# Minibinder mutations at the surface of a DUF2314 domain

The target was a DUF2314 domain-containing protein from Candidatus Magasanikbacteria.

Target sequence: MSIPSFQNDHFELNDGEAIHQESPTTFYMPPIEARKNLKAGDLVKLIFRMKEKSSDEISVERMWVIVDRKEGEEYVGKLDNDPVGDVYLKAGDEVRFEPRHVIQIDKK

Starting binder sequence: QKKIVVNLLSEEFMKDFIPKIKELLAKGELVELREFLAIHGDYVLVRKSKNIFYVYDRNDPKAKKPLAIFTVEEVQ

Structure prediction before any mutation:
Amino acid sequence: MSIPSFQNDHFELNDGEAIHQESPTTFYMPPIEARKNLKAGDLVKLIFRMKEKSSDEISVERMWVIVDRKEGEEYVGKLDNDPVGDVYLKAGDEVRFEPRHVIQIDKK
Amino acid sequence: QKKIVVNLLSEEFMKDFIPKIKELLAKGELVELREFLAIHGDYVLVRKSKNIFYVYDRNDPKAKKPLAIFTVEEVQ
Repeated sequence: MSIPSFQNDHFELNDGEAIHQESPTTFYMPPIEARKNLKAGDLVKLIFRMKEKSSDEISVERMWVIVDRKEGEEYVGKLDNDPVGDVYLKAGDEVRFEPRHVIQIDKK
Repeated sequence: QKKIVVNLLSEEFMKDFIPKIKELLAKGELVELREFLAIHGDYVLVRKSKNIFYVYDRNDPKAKKPLAIFTVEEVQ
């Protein structure tokens, strides 16, 4: 399993670090050290780009992911929201991501 | 020519986004529009038909009530 991309998957993730660089005063990111030190059970928000089931269109949504584990520099987690759009992803689906994709960390 | 009709269903909708939404709908730049809404408003655009688009609040736990409806009309 790899970081999702449209070459191999029906979805991919926006790079939150790149968005922050383009819009530093309007799009904030958690500190890099927090994003690198997530643990199992942590709740994070990612931006999903998703192929729709019945069209060639792409849906984009911010959704929560529960971290299951860290594998090297990557995380594996489970989607904690059902998408609003007509897409294949569902709550419980596995998501692999990197610190650069994390746009929010839920505080306990 | 295209005319974009707006039906605002919630006072919480960021009205400042309306000009950009109209611009991108008129251009047919739907992916760019969906990214703009997700990045800057935490909104989801859902196409209900060829010319009808609903905007939802991603943070609404039920996500069942649109905040706004945009209708694209062809001017003859």

None of these binders was made or assayed; all structures and effects on binding are computed predictions.

## The charged contacts of R47 and R58

The first variant, R47Q+R58Q, was built on the starting design, which served as the template (the best design so far). Binder R47 had formed a salt bridge with target E57. Binder R58 had formed one with target E61, packed against M63, N81 and V84, and hydrogen-bonded to the backbone of R62 and D82. Engineered into the template, the pair was predicted to loosen binding. No reliable pose emerged. Losing two positive charges that faced glutamates may have mattered, but neither mutation could be blamed individually.

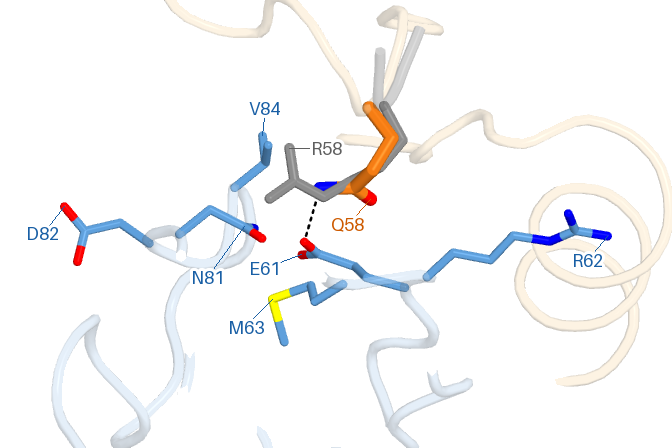
R58Q near target E61, R62, M63, N81, D82 and V84, with the old side chain in gray, the new one in orange and target residues in blue. In every panel, a dashed line is a polar contact in that particular model; the text goes by what most predictions agree on, which may be fewer bonds.

I39L+R58A removed the same loop arginine and altered a helix 2 isoleucine that lay against target I19 and F27, its backbone hydrogen-bonded to R62. The variant looked like a worse binder than the template in the prediction. Its placement was uncertain, leaving open whether leucine's shape or the missing arginine was responsible.

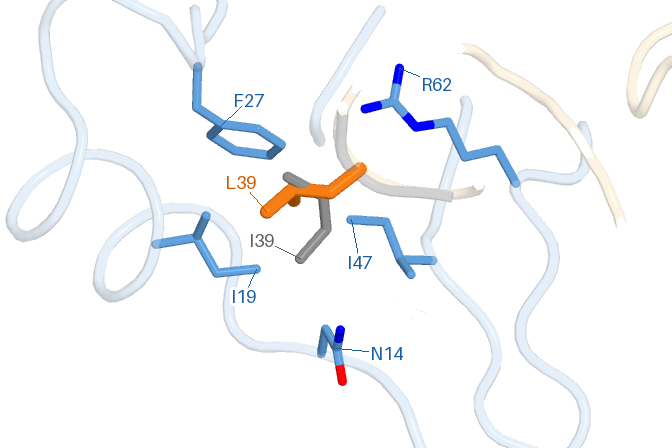
I39L near target I19, F27 and R62.

## Helix 2 and its surroundings

V31L lengthened a helix 2 side chain that rested on target I58. When binding was modelled, the variant bound far more strongly than the template and took its place. Leucine still touched only I58. It generally suits a helix better than valine does, but the contacts did not explain so large a gain.

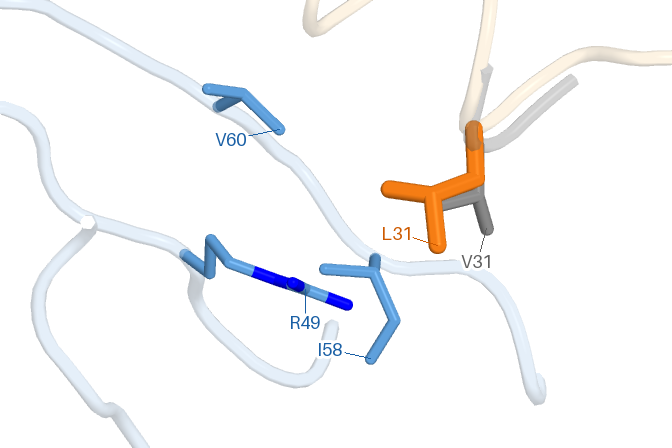
V31L beside target R49, I58 and V60.

R34F replaced an arginine that formed salt bridges with target E52 and E57, hydrogen-bonded to the I58 backbone and lay against V60. Compared with the template, it was predicted to reduce affinity sharply. The variant could not be placed with confidence, plausibly because phenylalanine offers neither a charge nor a hydrogen bond donor to this acidic patch.

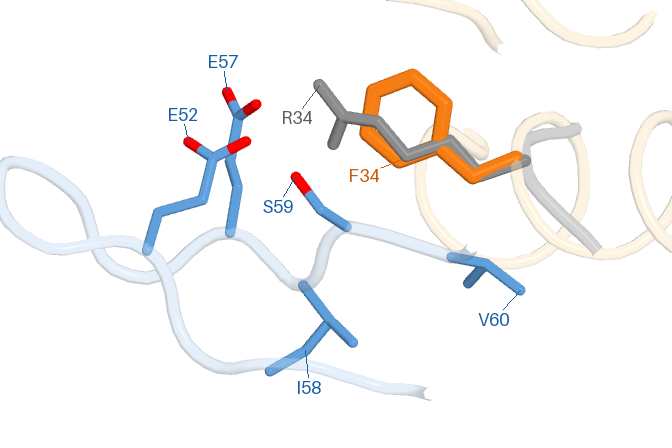
R34F, laid onto the earlier design's pose, with target E52, E57, I58, S59 and V60.

M14P+L33A changed a loop residue and a helix 2 residue, neither in steady contact with the target. Against the template, predicted binding was stronger, and both mutations were carried forward. The new residues also stayed off the target, but binder L30 now met target E57, while binder R34 packed against I58 and S59 and gave up its E57 salt bridge. The helix may have settled differently, through either mutation or both.

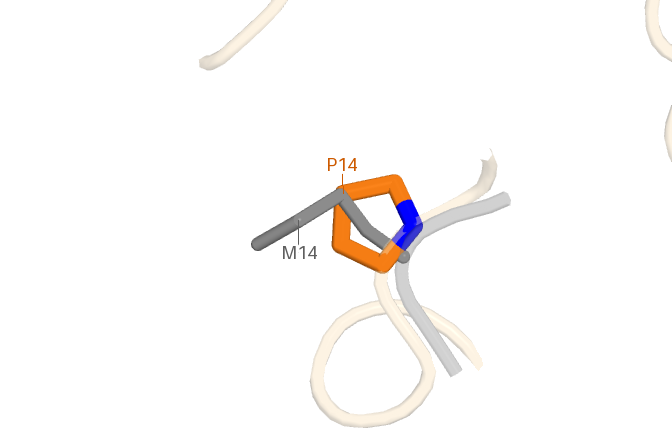
M14P, with no target residue close enough to be drawn.

A38Q enlarged a helix 2 alanine that sat against target V60 and made a backbone hydrogen bond to R62. Introducing it was expected to lower binding greatly. No dependable pose was found. The helix probably approached the target strand too closely here to admit glutamine.

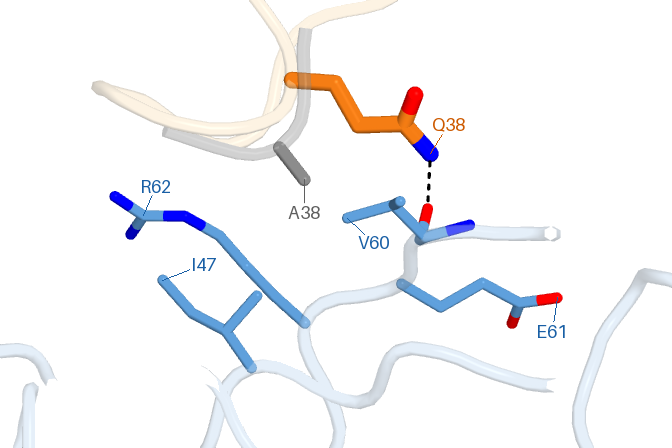
A38Q facing target I47, V60, E61 and R62.

## The loops and strand beyond helix 2

R58Q was next made alone, removing the arginine that paired with target E61, touched M63, N81 and V84, and bonded to the backbone of R62 and D82. In the model, the mutation preserved binding at about the template's level, and it was not retained. Glutamine hydrogen-bonded to E61 and packed against E61 and R62, while binder A38 also reached E61. A neutral polar group apparently sufficed. This cast suspicion on R47Q in the first variant, although the template had since changed.

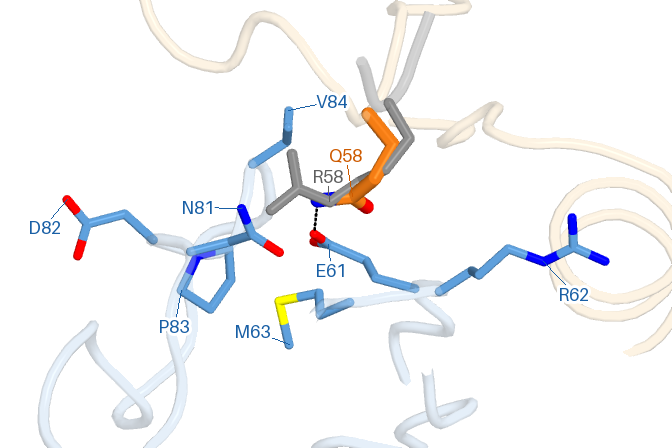
R58Q with target E61, R62, M63, N81, D82 and V84.

I39V+G41A shortened the side chain on target I19 and F27 and added a methyl group to a loop glycine; both residues had made backbone hydrogen bonds to target R62. The modelled variant looked like a poorer binder than the template. Those contacts all survived, and binder R34 regained its salt bridge to target E57, though binder R58 stopped packing against E61. Looser hydrophobic packing or a strained loop could have been the cause, but the contacts did not settle it.

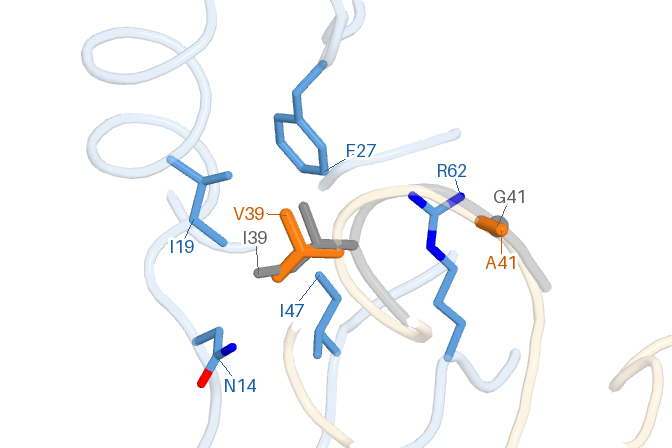
I39V+G41A near target I19, F27 and R62.

V44A trimmed a strand 2 valine that touched target E61 and V84. The variant was computed to bind about as strongly as the template, which stayed in place. Alanine kept only the E61 contact, and binder R58 lost some of its own. However, binder V46 reached target V84 and binder P61 reached N81, so neighbors seemed able to compensate.

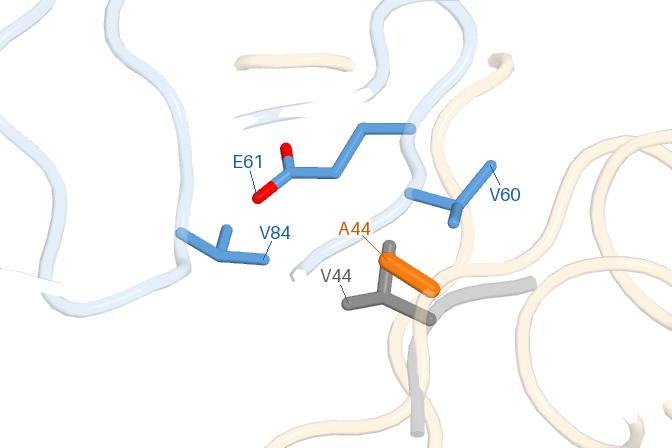
V44A beside target V60, E61 and V84.

## The face of helix 2 along the target strand

R34F was revisited in the current template, where the arginine paired with target E52, bonded to the I58 backbone and packed along I58, S59 and V60. The mutation was predicted to reduce affinity substantially. This time a pose was obtained: the ring touched I58 and V60, but the salt bridge and hydrogen bond were gone. Hydrophobic contact apparently could not replace them.

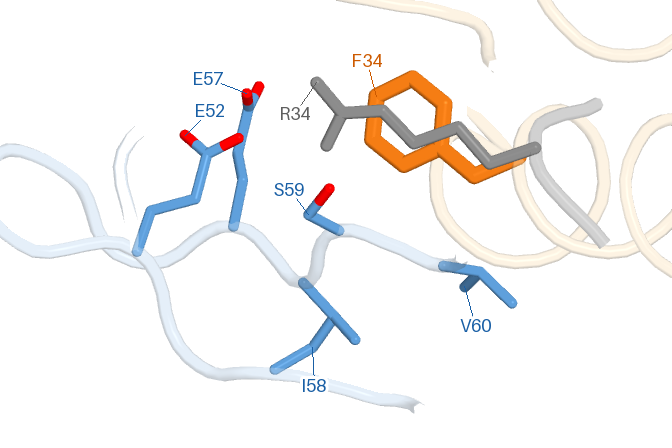
R34F with target E52, E57, I58, S59 and V60.

R34Y exchanged the same arginine, with its E52 and I58 bonds, for a ring bearing a hydroxyl group. Relative to the template, computed binding was much weaker. Tyrosine hydrogen-bonded to target E57 and touched I58 and V60, while binder L30 lost contact with E57. Both aromatic substitutions suggested that the site needed arginine's charge and its bond to the backbone.

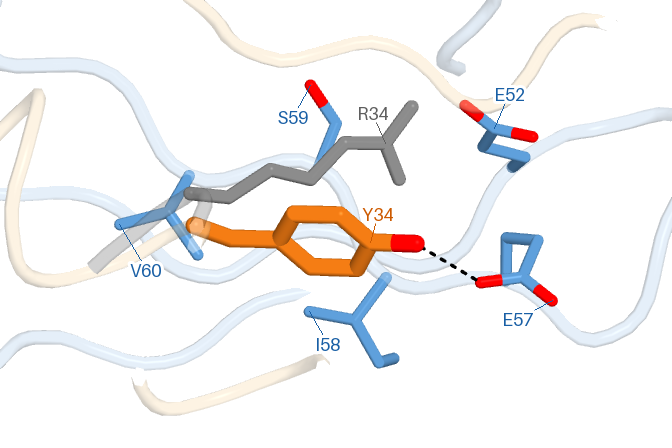
R34Y with target E52, E57, I58, S59 and V60.

E35R+P61E reversed the charge of a helix 2 glutamate that paired with target R49 and touched V60, and replaced a loop proline with no steady target contact. Introducing the pair was predicted to lower binding markedly. Binder R35 formed a salt bridge with target E22, losing both former partners. The new glutamate hydrogen-bonded to target N81 and the D82 backbone but lay near D82's negative charge. Either the lost R49 pairing or this repulsion could have outweighed the new bonds.

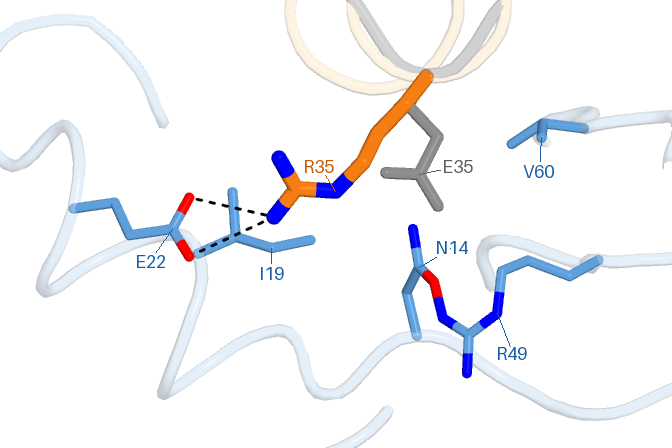
E35R among target N14, I19, E22, R49 and V60.

L31G removed the side chain resting on target I58. Engineered into the template, it was predicted to leave binding roughly intact, and leucine was kept. Glycine only grazed target E57, I58 and V60. Binder E35 gained a hydrogen bond to N14 but left V60, and binder R47 lost its E57 salt bridge. Since glycine did about as well as leucine, neither extra packing nor helix preference readily explained the earlier gain over valine.

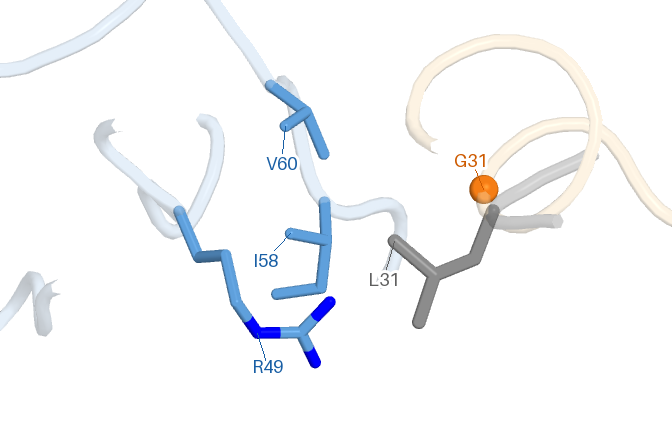
L31G beside target R49, I58 and V60.

E35I placed a hydrophobic residue where glutamate had paired with target R49 and touched V60. The prediction made it look like a worse binder than the template. Isoleucine scarcely reached either residue, and the missing salt bridge was the likely cost.

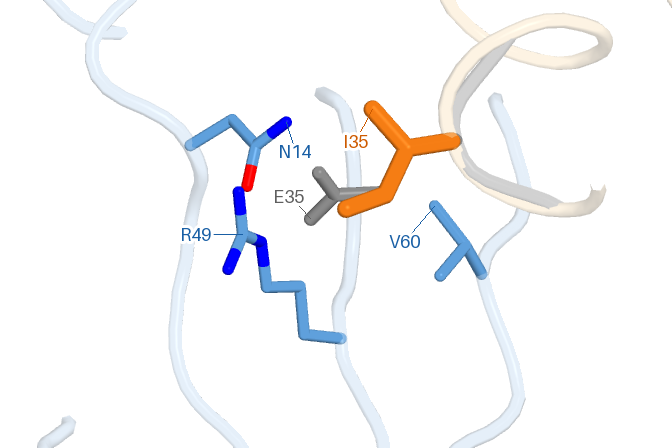
E35I near target N14, R49 and V60.

## The binder strands and their neighbors

Y56R changed a strand 3 tyrosine that by now only brushed target V84. In the calculation, the variant bound more strongly than the template and replaced it. The arginine made no steady target contact. Elsewhere, binder R34 recovered its salt bridge to target E57 and binder P61 met V84, while binder R58 shed several contacts. The benefit was presumably indirect, perhaps from added positive charge near an acidic surface.

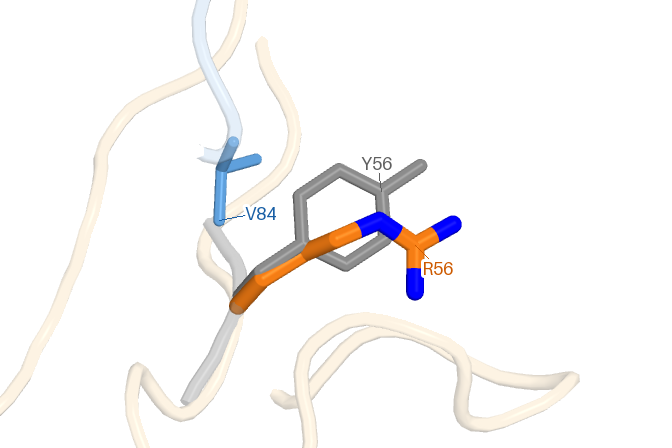
Y56R near target V84.

E35L+R47L replaced the binder's salt-bridge partners for target R49 and E57, respectively. Compared with the template, the pair was predicted to reduce affinity severely. L35 kept the contact with target V60, L47 had no steady partner, and binder R34 also lost its bridge to E57. The combined loss of charge pairs probably accounted for the drop.

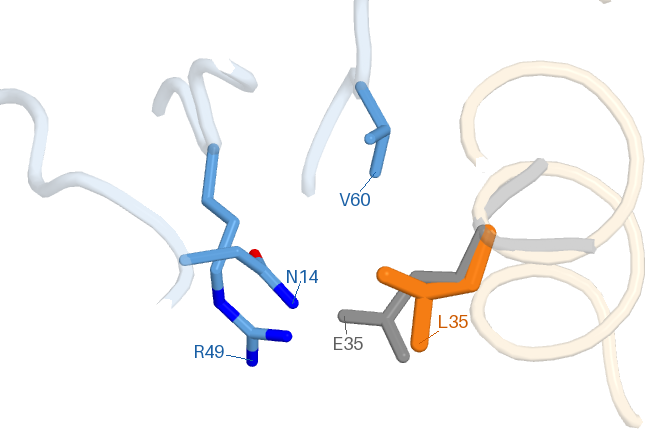
E35L near target N14, R49 and V60.

## What the target wants from a binder

The best design carried M14P+V31L+L33A+Y56R. It had a confidently modelled interface and was predicted to bind far better than the starting design.

Final binder sequence: QKKIVVNLLSEEFPKDFIPKIKELLAKGELLEAREFLAIHGDYVLVRKSKNIFYVRDRNDPKAKKPLAIFTVEEVQ

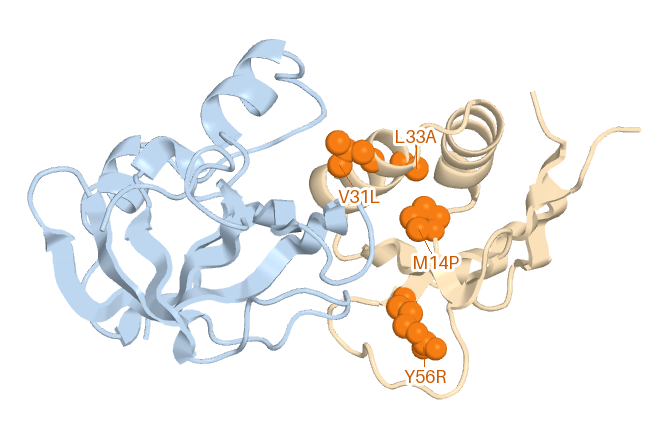
The final complex, with the target in pale blue, the binder in pale orange and side chains that differ from the start as orange spheres.

The predictions favored a helix laid along target residues I58 to R62 and held by complementary charges. On the binder, they favored arginine at 34 for target E52, E57 and the I58 backbone, glutamate at 35 for target R49, and a small alanine at 38 against target V60. Binder I39 on target I19 and F27, G41 at R62, and R47 at E57 also seemed worth keeping, though they were changed only in pairs. Binder D42 paired with target K45 but was never varied.

Other binder positions were more permissive: 58 accepted glutamine, 44 accepted alanine, and 31 accepted glycine, although leucine there was much preferred to valine. Arginine was favored over tyrosine at 56, and P14 with A33 helped as a pair, all without steady target contact. The predictions argued against aromatic rings at 34, a longer side chain such as glutamine at 38, and giving up the negative charge at 35.